# Fitting an antibody Fv to a mixed acidic and hydrophobic site

The site on this Clostridium DUF2922 domain-containing protein poses a mixed chemical problem. A helix presents aliphatic and aromatic side chains alongside carboxylates and other polar groups, with more hydrophobic surface on the neighboring strands and loops. A binder has to cover the nonpolar parts without stripping water from polar groups that it cannot partner.

Target sequence: MIEKSLVMSFANELDKKFTVTVKDIKENVEESTINSIMEYIIENDVFMTSGGSLVSKVSANIISKEVTNFEVK

Starting Fv: VH: QVQLQQSGPEDVKPGASVKISCKASGYPVDSVHAVWNWVKQSPGKGLEWLAHILAFGVAGYNPSLKSRATLTVDKSSSTVYLELRSLTSEDSSVYYCARGDILPGNYTIYYWGQGTTVTVSS VL: DIVMTQTPSSLPVSLGDQASISCRSSQSLVHSTGKQYLEWYLQKPGQSPKLLIYKVSNRYSGVPDRFSGSGSGTDFTLKISRVEAEDLGIYYCFQNGFRISTFGAGTKLELK

Co-folded model of the target and the binder:
Amino acid sequence: MIEKSLVMSFANELDKKFTVTVKDIKENVEESTINSIMEYIIENDVFMTSGGSLVSKVSANIISKEVTNFEVK
Amino acid sequence: QVQLQQSGPEDVKPGASVKISCKASGYPVDSVHAVWNWVKQSPGKGLEWLAHILAFGVAGYNPSLKSRATLTVDKSSSTVYLELRSLTSEDSSVYYCARGDILPGNYTIYYWGQGTTVTVSS
Amino acid sequence: DIVMTQTPSSLPVSLGDQASISCRSSQSLVHSTGKQYLEWYLQKPGQSPKLLIYKVSNRYSGVPDRFSGSGSGTDFTLKISRVEAEDLGIYYCFQNGFRISTFGAGTKLELK
């Protein structure tokens, strides 16, 4: 079983990192779409942080987790 | 093609709560680039944007709601909900759900439900 | 909140006329990327709103080319080069680029 998460990191007005994680992504997400989601989050001021609004993109990753289950007595 | 089917009319008393559903078909409700919106229209009046929720659960609300609203997304039923609490006669309106997508270089609202009439009367 | 002031509130026309609707925002809609999320919608009686124009001047799929949007900053215009009967209804401008999205009050396009 493969579980995918989208991890997006931003910088706020105080140059502190803020990370948003979207779990359980079922679809393939292209780089251009990820960039647009991050732009939307900045432009629409979706998150308020202790260091102000998010102002720039830092990084984005897809983390894939493979779970192999074993039967135990 | 995306279709949005909203729950039927509500006739309630002041102080009550309502929970309006918006069932999506033809497209996953939890697509990562989906933005779900709710819009109010009072009888004979214009449109008022109420709130949005991103598919990953982050919501933003118009201050005019005075913290009386909650948006949720239910993946298992492909449904988005608007809950309105502490209703007054001023909440009597048609409520639309609407969906937009975040695409490269653009985001806007494309699809609208048929509307749900809420009537608040003594 | 960004206030969207829409004029006129009612616009009587004859079929075939050119129509022009104004929308003014209380602050600039320009983002650092140069984008402006200014949209125009048409709502016909008994129907849900329908998207006409997005990002100031881009026609949505299926929208006739007699509709055009223009403007920048705080001043925006929707023009209809030749009004047809199917164009009658209430037009709304909408800004969708900030934390709180806002509609104009609407312009009713109606026959004289």
């Amino acid at each position: 079983m493969i579980e995918k998460s989208l991890v997006m990191s931003f910088a706020n007005e105080l140059d502190k990192k803020f990370t948003v994680t979207v779990k359980d992504i079922k679809e393939n997400v292209e780089e251009s779409t990820i960039n647009s989601i991050m732009e939307y989050i900045i432009e629409n001021d979706v998150f308020m942080t202790s260091g102000g609004s998010l102002v720039s993109k830092v990084s984005a990753n897809i983390i894939s987790k493979e779970v192999t289950n074993f039967e135990v007595k | 093609q995306v279709q949005l089917q909203q729950s039927g009319p509500e006739d309630v008393k002041p102080g009550a709560s309502v929970k309006i559903s918006c069932k999506a078909s033809g497209y996953p409700v939890d697509s990562v680039h989906a933005v779900w919106n709710w819009v109010k229209q009072s009888p004979g009046k214009g449109l008022e944007w109420l709130a949005h929720i991103l598919a990953f659960g982050v919501a933003g609300y118009n201050p005019s709601l005075k913290s009386r609203a909650t948006l949720t997304v239910d993946k298992s039923s492909s449904t988005v909900y608007l809950e309105l609490r502490s209703l007054t006669s001023e909440d009597s309106s048609v409520y639309y759900c609407a969906r937009g997508d975040i695409l490269p270089g653009n985001y806007t609202i494309y699809y609208w439900g048929q509307g749900t009439t809420v009537t608040v009367s003594s | 909140d960004i206030v969207m002031t829409q004029t006129p509130s009612s616009l009587p026309v004859s079929l075939g006329d050119q129509a022009s609707i104004s929308c003014r925002s209380s602050q600039s809609l320009v983002h650092s990327t140069g984008k402006q999320y200014l949209e125009w919608y048409l709502q016909k009686p008994g129907q849900s709103p329908k998207l006409l124009i997005y990002k100031v001047s881009n026609r949505y799929s299926g929208v006739p080319d007699r509709f055009s949007g223009s403007g920048s900053g705080t001043d925006f215009t929707l023009k209809i080069s030749r009004v047809e009967a199917e164009d009658l209804g209430i037009y709304y401008c909408f800004q969708n680029g900030f934390r709180i999205s806002t509609f104009g009050a609407g312009t009713k396009l109606e026959l004289k």

All structures and outcomes here are model predictions, and none comes from an experiment. Numbering runs sequentially along each chain. Binder residues carry the prefix VH or VL, and unprefixed residues belong to the target.

At the start, VH covers the helix around S36, I37 and Y40, while VL meets the acidic E39, E43 and D45. Each candidate is built from, and compared with, the best design so far, called the reference.

## 1. VH V32A + VH I102D

VH V32A + VH I102D: a far worse binder, by prediction. In the reference, VH V32 rests against V29 and I37, and VH I102 covers S36, I37 and Y40. The candidate cannot be placed reliably, so its contacts are unknown. Shrinking one hydrophobic side chain and putting a charge in place of another plausibly spoils the packing around I37, though neither swap can be blamed separately. Both are dropped.

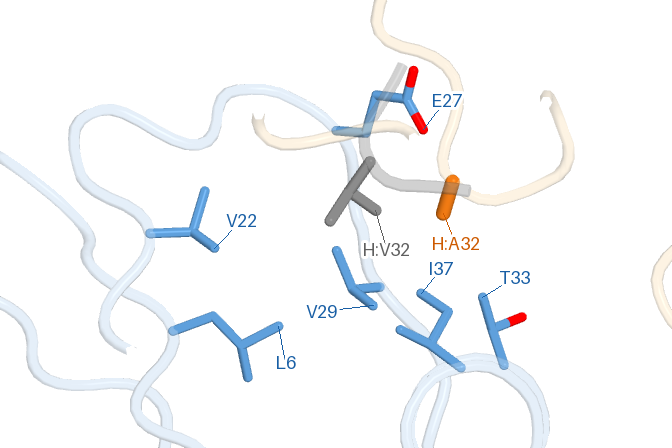
VH V32A near V22, V29 and I37, with the old side chain in gray, the new one in orange and target residues in blue. These views use one predicted model apiece and draw its polar contacts as dashes; the discussion ignores those that don't recur across predictions.

## 2. VH F56Y + VL R99S

With VH F56Y + VL R99S, predicted affinity falls. VH Y56 keeps the phenylalanine's contact with V22 and adds V20. VL R99 lies against D45 and M48, whereas the short serine meets N44 instead. VL T33 and VL Y37 also lose their hydrogen bonds to E43. These losses may outweigh the extra VH packing, which includes new contacts with V46 and T33. The reference stands.

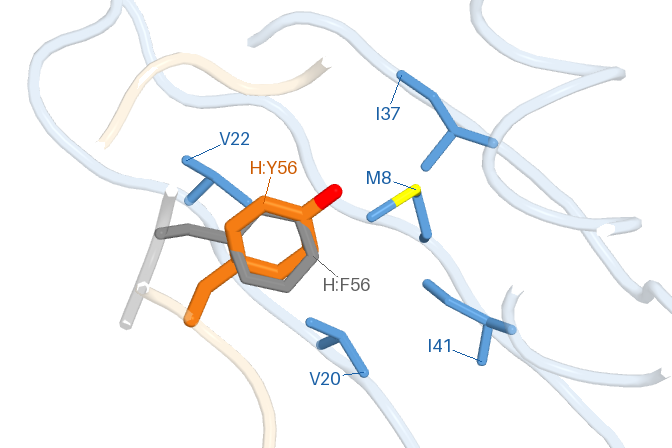
VH F56Y among target residues including V20, V22 and I37.

## 3. VH G105Q + VL T33P

The VH G105Q + VL T33P variant roughly keeps its modelled affinity. The backbone hydrogen bond from VH G105 to S36 gives way to a glancing contact. Proline has no hydroxyl to maintain the bond from VL T33 to E43, and VL Y37 loses its bond too. A new salt bridge between VL K35 and E43 may compensate. Neither swap is kept.

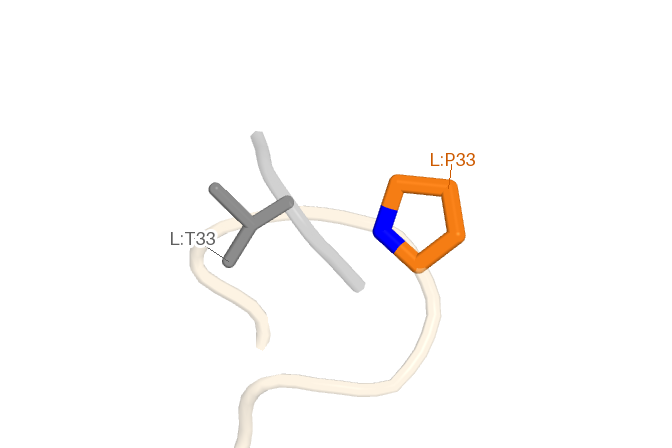
VL T33P, with the old binder laid onto the new pose and no target residue close enough to draw.

## 4. VL Y37P + VL F98I

In complex with the target, VL Y37P + VL F98I is predicted to bind less favorably than the reference. VL Y37 both leans on E43 and hydrogen-bonds to it, and proline does neither. VL position 98 only grazes the target with either side chain. The bond from VL T33 to E43 and the salt bridge from VL K35 to E39 also disappear, suggesting that CDR-L1 is displaced from the acids. The pair is discarded.

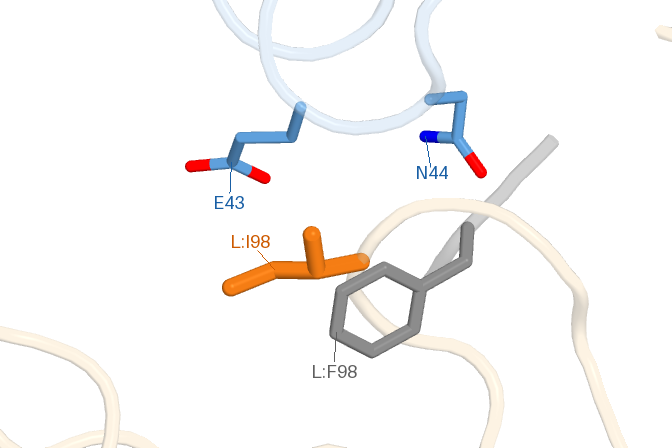
VL F98I beside target E43 and N44.

## 5. VL N96M + VL G97P

VL N96M + VL G97P: a worse predicted binder. These CDR-L3 positions make only marginal contact near E43 and N44, before and after. The losses appear in CDR-L1, where VL T33 and VL Y37 stop bonding to E43 and VL K35 releases E39. An altered CDR-L3 shape may disturb the adjacent loop. The reference is unchanged.

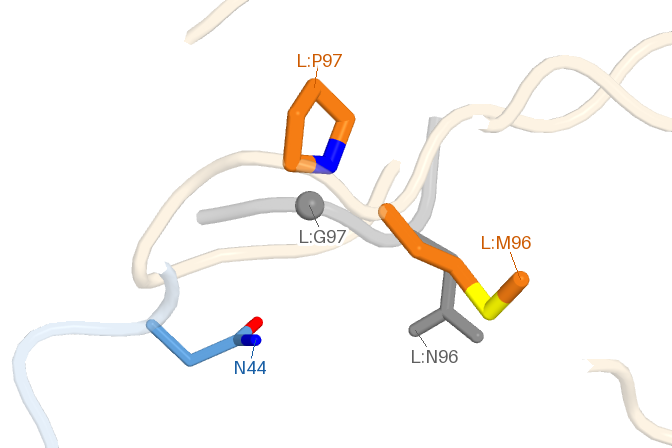
VL N96M + VL G97P with target N44.

## 6. VH L54E + VH Y107W

With VH L54E + VH Y107W, computed affinity stays about where it was. VH E54 still lies against Y40 and adds a hydrogen bond to it, while VH H52 loses its own. VH W107 covers Y40, E43 and N44 but lacks the tyrosine's hydrogen bonds to the latter two. Gains and losses appear to balance, and neither swap goes forward.

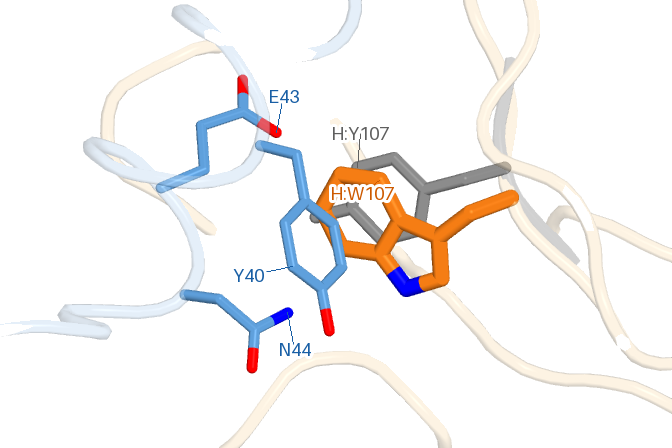
VH Y107W with target Y40, E43 and N44.

## 7. VL F98G

The VL F98G variant is predicted to lose affinity. Phenylalanine and glycine alike only brush E43 and N44, yet the CDR-L1 hydrogen bonds to E43 and salt bridge to E39 vanish again. This swap acts alone, so the effect traces to VL position 98. The ring may brace the surrounding loops, or glycine may leave the backbone too flexible. VL F98 stays.

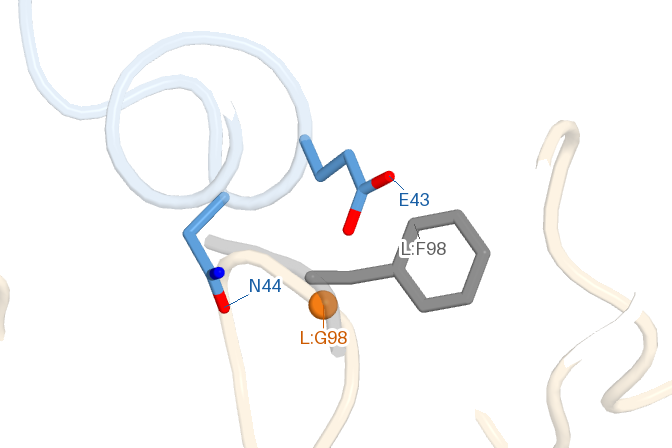
VL F98G alongside target E43 and N44.

## 8. VH H33N + VH L103I

In simulations, VH H33N + VH L103I is predicted to bind more favorably than the reference. VH H33 contacts I37, and the smaller asparagine fits against both T33 and I37. Its amide may suit this partly polar spot. VH I103 loses the leucine's backbone hydrogen bond to S36, so the contacts point toward the asparagine as the useful swap, although this pairing cannot establish that. Both enter the new reference.

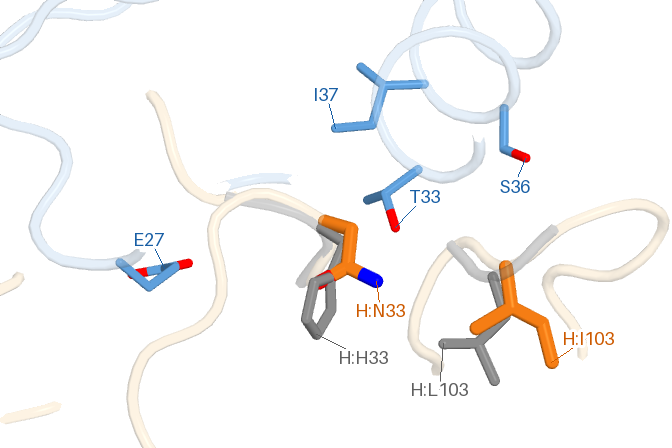
VH H33N + VH L103I with target E27, T33, S36 and I37.

## 9. VH G100L

VH G100L: a better binder in the prediction. Neither glycine nor leucine holds a steady contact with the target here. Elsewhere, VH L54 extends its packing to I41 and V46, while VH V32 loses a backbone hydrogen bond to E27. The benefit seems indirect: leucine may fill space within the binder or restrain the base of CDR-H3. The swap is carried forward.

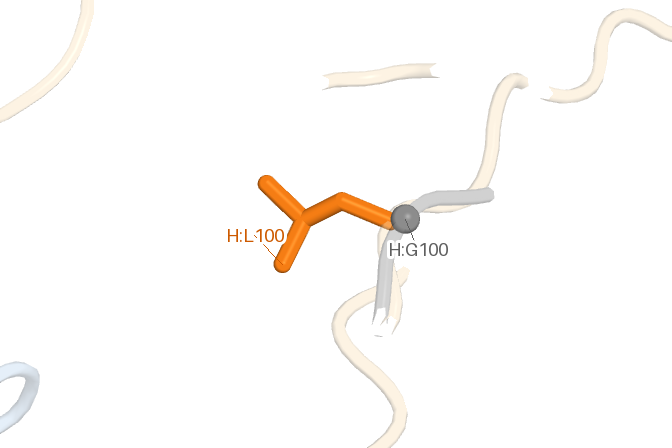
VH G100L, with no target residue near enough to be shown.

## 10. VH I103L + VL N96V

With VH I103L + VL N96V, expected affinity rises. The restored VH L103 regains its backbone hydrogen bond to S36, while VL V96, like the asparagine, only skims N44. Around them, VH L100 now reaches Y40, and the backbones of VH G105 and VL G97 bond to S36 and N44, respectively. Both CDR3 loops seem better seated on the helix, though the credit cannot be divided. This candidate becomes the reference.

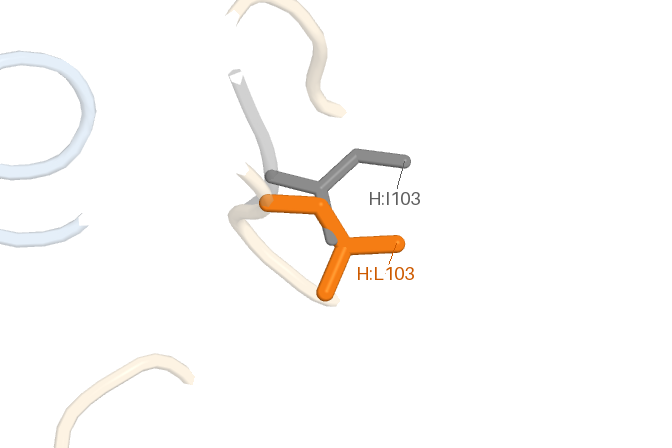
VH I103L, with no target residue within drawing range.

## 11. VH N33Y + VH Y107R

The VH N33Y + VH Y107R variant keeps about the same predicted affinity. VH Y33 meets T33 and I37 as the asparagine does. VH R107 preserves the packing against Y40 and the hydrogen bond to N44, and forms a salt bridge with E43. That charge pairing may be offset by the lost links from VL K35 to E39 and VL G97 to N44. Neither swap is adopted.

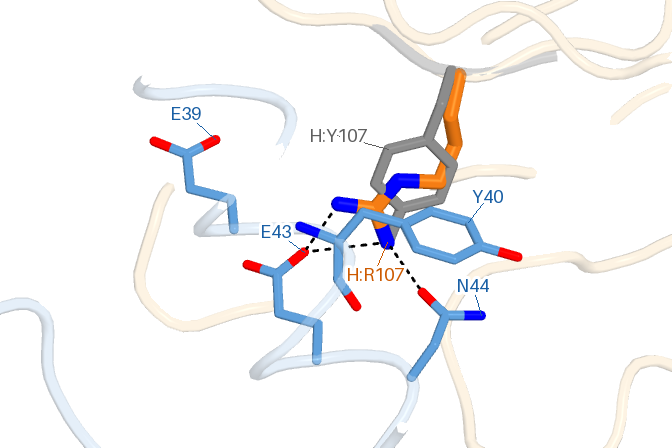
VH Y107R with target E39, Y40, E43 and N44.

## 12. VH V32I + VL T33N

In the simulated complex, VH V32I + VL T33N is computed to bind less favorably than the reference. VH I32 reaches beyond V29 to L6 and V22, and VL position 33 remains at the fringe of E39 and E43. However, VH Y107 loses its hydrogen bond to N44 and VL K35 its salt bridge to E39. The added hydrophobic contact apparently fails to repay these polar losses, and the reference holds.

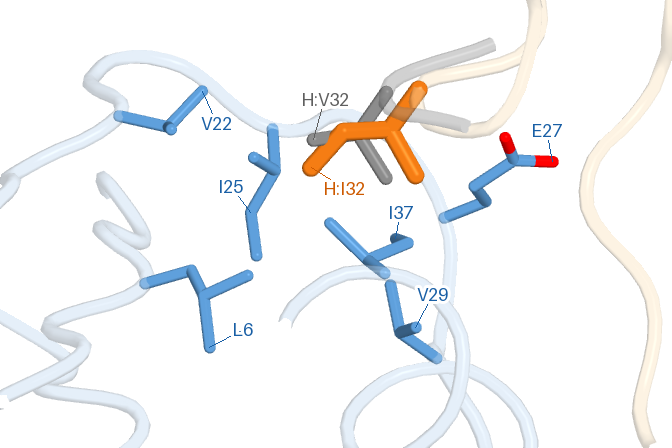
VH V32I among target residues including L6, V22 and V29.

## 13. VH D30T

VH D30T: essentially no change in predicted binding. The aspartate's salt bridge with K26 is replaced by a faint contact with E27, and VH V32 picks up I37. The bridge may be worth little in competition with water, or the new packing may make up for it. VH D30 is retained.

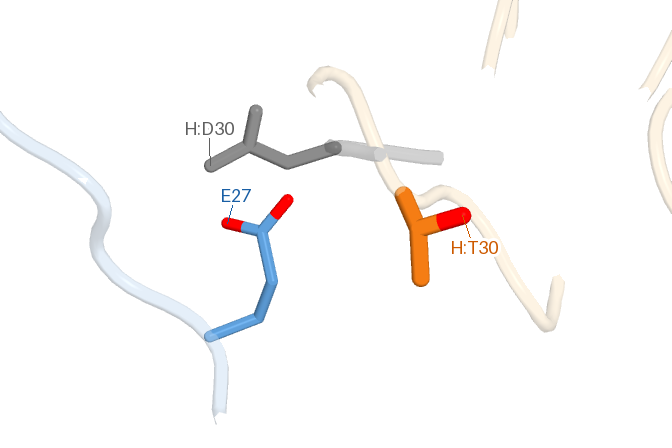
VH D30T near target E27, with the old binder laid onto the new pose.

## 14. VH L54I + VH Y107M

With VH L54I + VH Y107M, modelled affinity falls sharply. VH L54 spans Y40, I41 and V46, but isoleucine, branched nearer the backbone, keeps only V46. VH M107 has no stable contact, giving up the packing against Y40 and the bonds to E43 and N44. VH H52 also stops packing against Y40. Uncovering this ring from several sides probably costs far more than a regained bond from VL T33 to E43 returns. Both swaps are rejected.

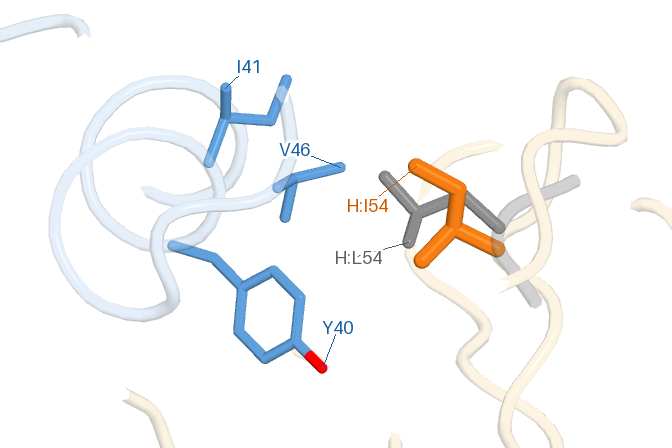
VH L54I with target Y40, I41 and V46.

## 15. VH I102W + VH Y107S

The VH I102W + VH Y107S variant suffers a large loss of predicted affinity. VH W102 keeps the isoleucine's partners, adds E39 and hydrogen-bonds to the S36 backbone. Yet VH L103 and VH G105 lose their backbone bonds to S36, and VH L100 leaves Y40. VH S107 holds none of the tyrosine's contacts. Serine is probably too short, and tryptophan may push CDR-H3 out of place. Neither is kept.

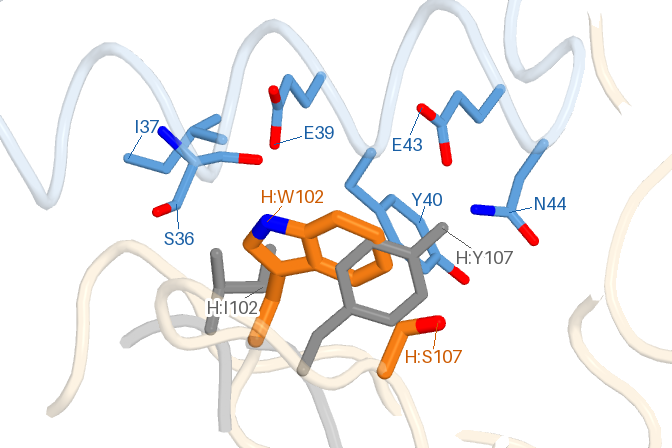
VH I102W + VH Y107S with target S36, I37, E39, Y40, E43 and N44.

## What this target wants from a binder

The best design is candidate 10, predicted to bind far better than the start. It carries VH H33N + VH G100L + VL N96V, with VH L103 back to its original identity.

Final Fv: VH: QVQLQQSGPEDVKPGASVKISCKASGYPVDSVNAVWNWVKQSPGKGLEWLAHILAFGVAGYNPSLKSRATLTVDKSSSTVYLELRSLTSEDSSVYYCARLDILPGNYTIYYWGQGTTVTVSS VL: DIVMTQTPSSLPVSLGDQASISCRSSQSLVHSTGKQYLEWYLQKPGQSPKLLIYKVSNRYSGVPDRFSGSGSGTDFTLKISRVEAEDLGIYYCFQVGFRISTFGAGTKLELK

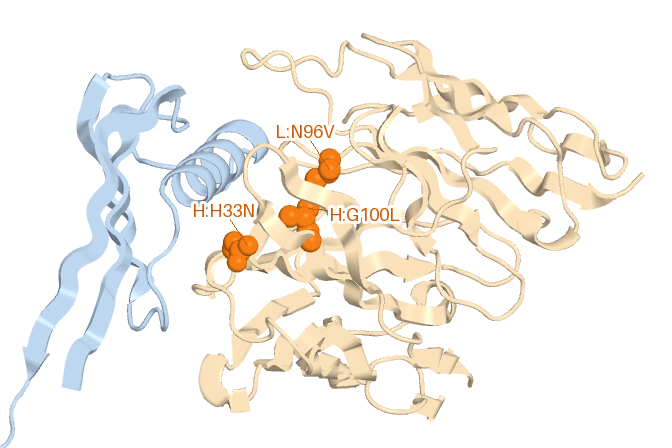
The whole final complex, with the target in pale blue, the binder in pale orange and side chains that differ from the start as orange spheres.

The predictions favor enclosing Y40 with aliphatic side chains at VH V35, VH L54, VH L100 and VH I102, with VH H52 supplying a hydrogen bond. VH F56 and VH V58 extend the hydrophobic cover to V20, V22, V46 and F47, and VH N33 sits against T33 and I37. VH position 107 appears to need a large side chain that spans Y40, E43 and N44. Tyrosine serves, and candidates with tryptophan or arginine hold level.

On the polar side, the predictions favor backbone hydrogen bonds from CDR-H3 to S36 and from VL G97 to N44, plus a positive partner for the helix's acids, such as VL K35. Residues with little direct contact matter too: VH L100 and VL F98 are each preferred to glycine.

Swaps to avoid, with the caution that each appears only in a pair, include aspartate or tryptophan at VH 102, methionine or serine at VH 107, isoleucine at VH 54, and proline at VL 37 or VL 97. Extra contact at one position tends to bring no predicted gain when the surrounding loops lose their hold on the helix.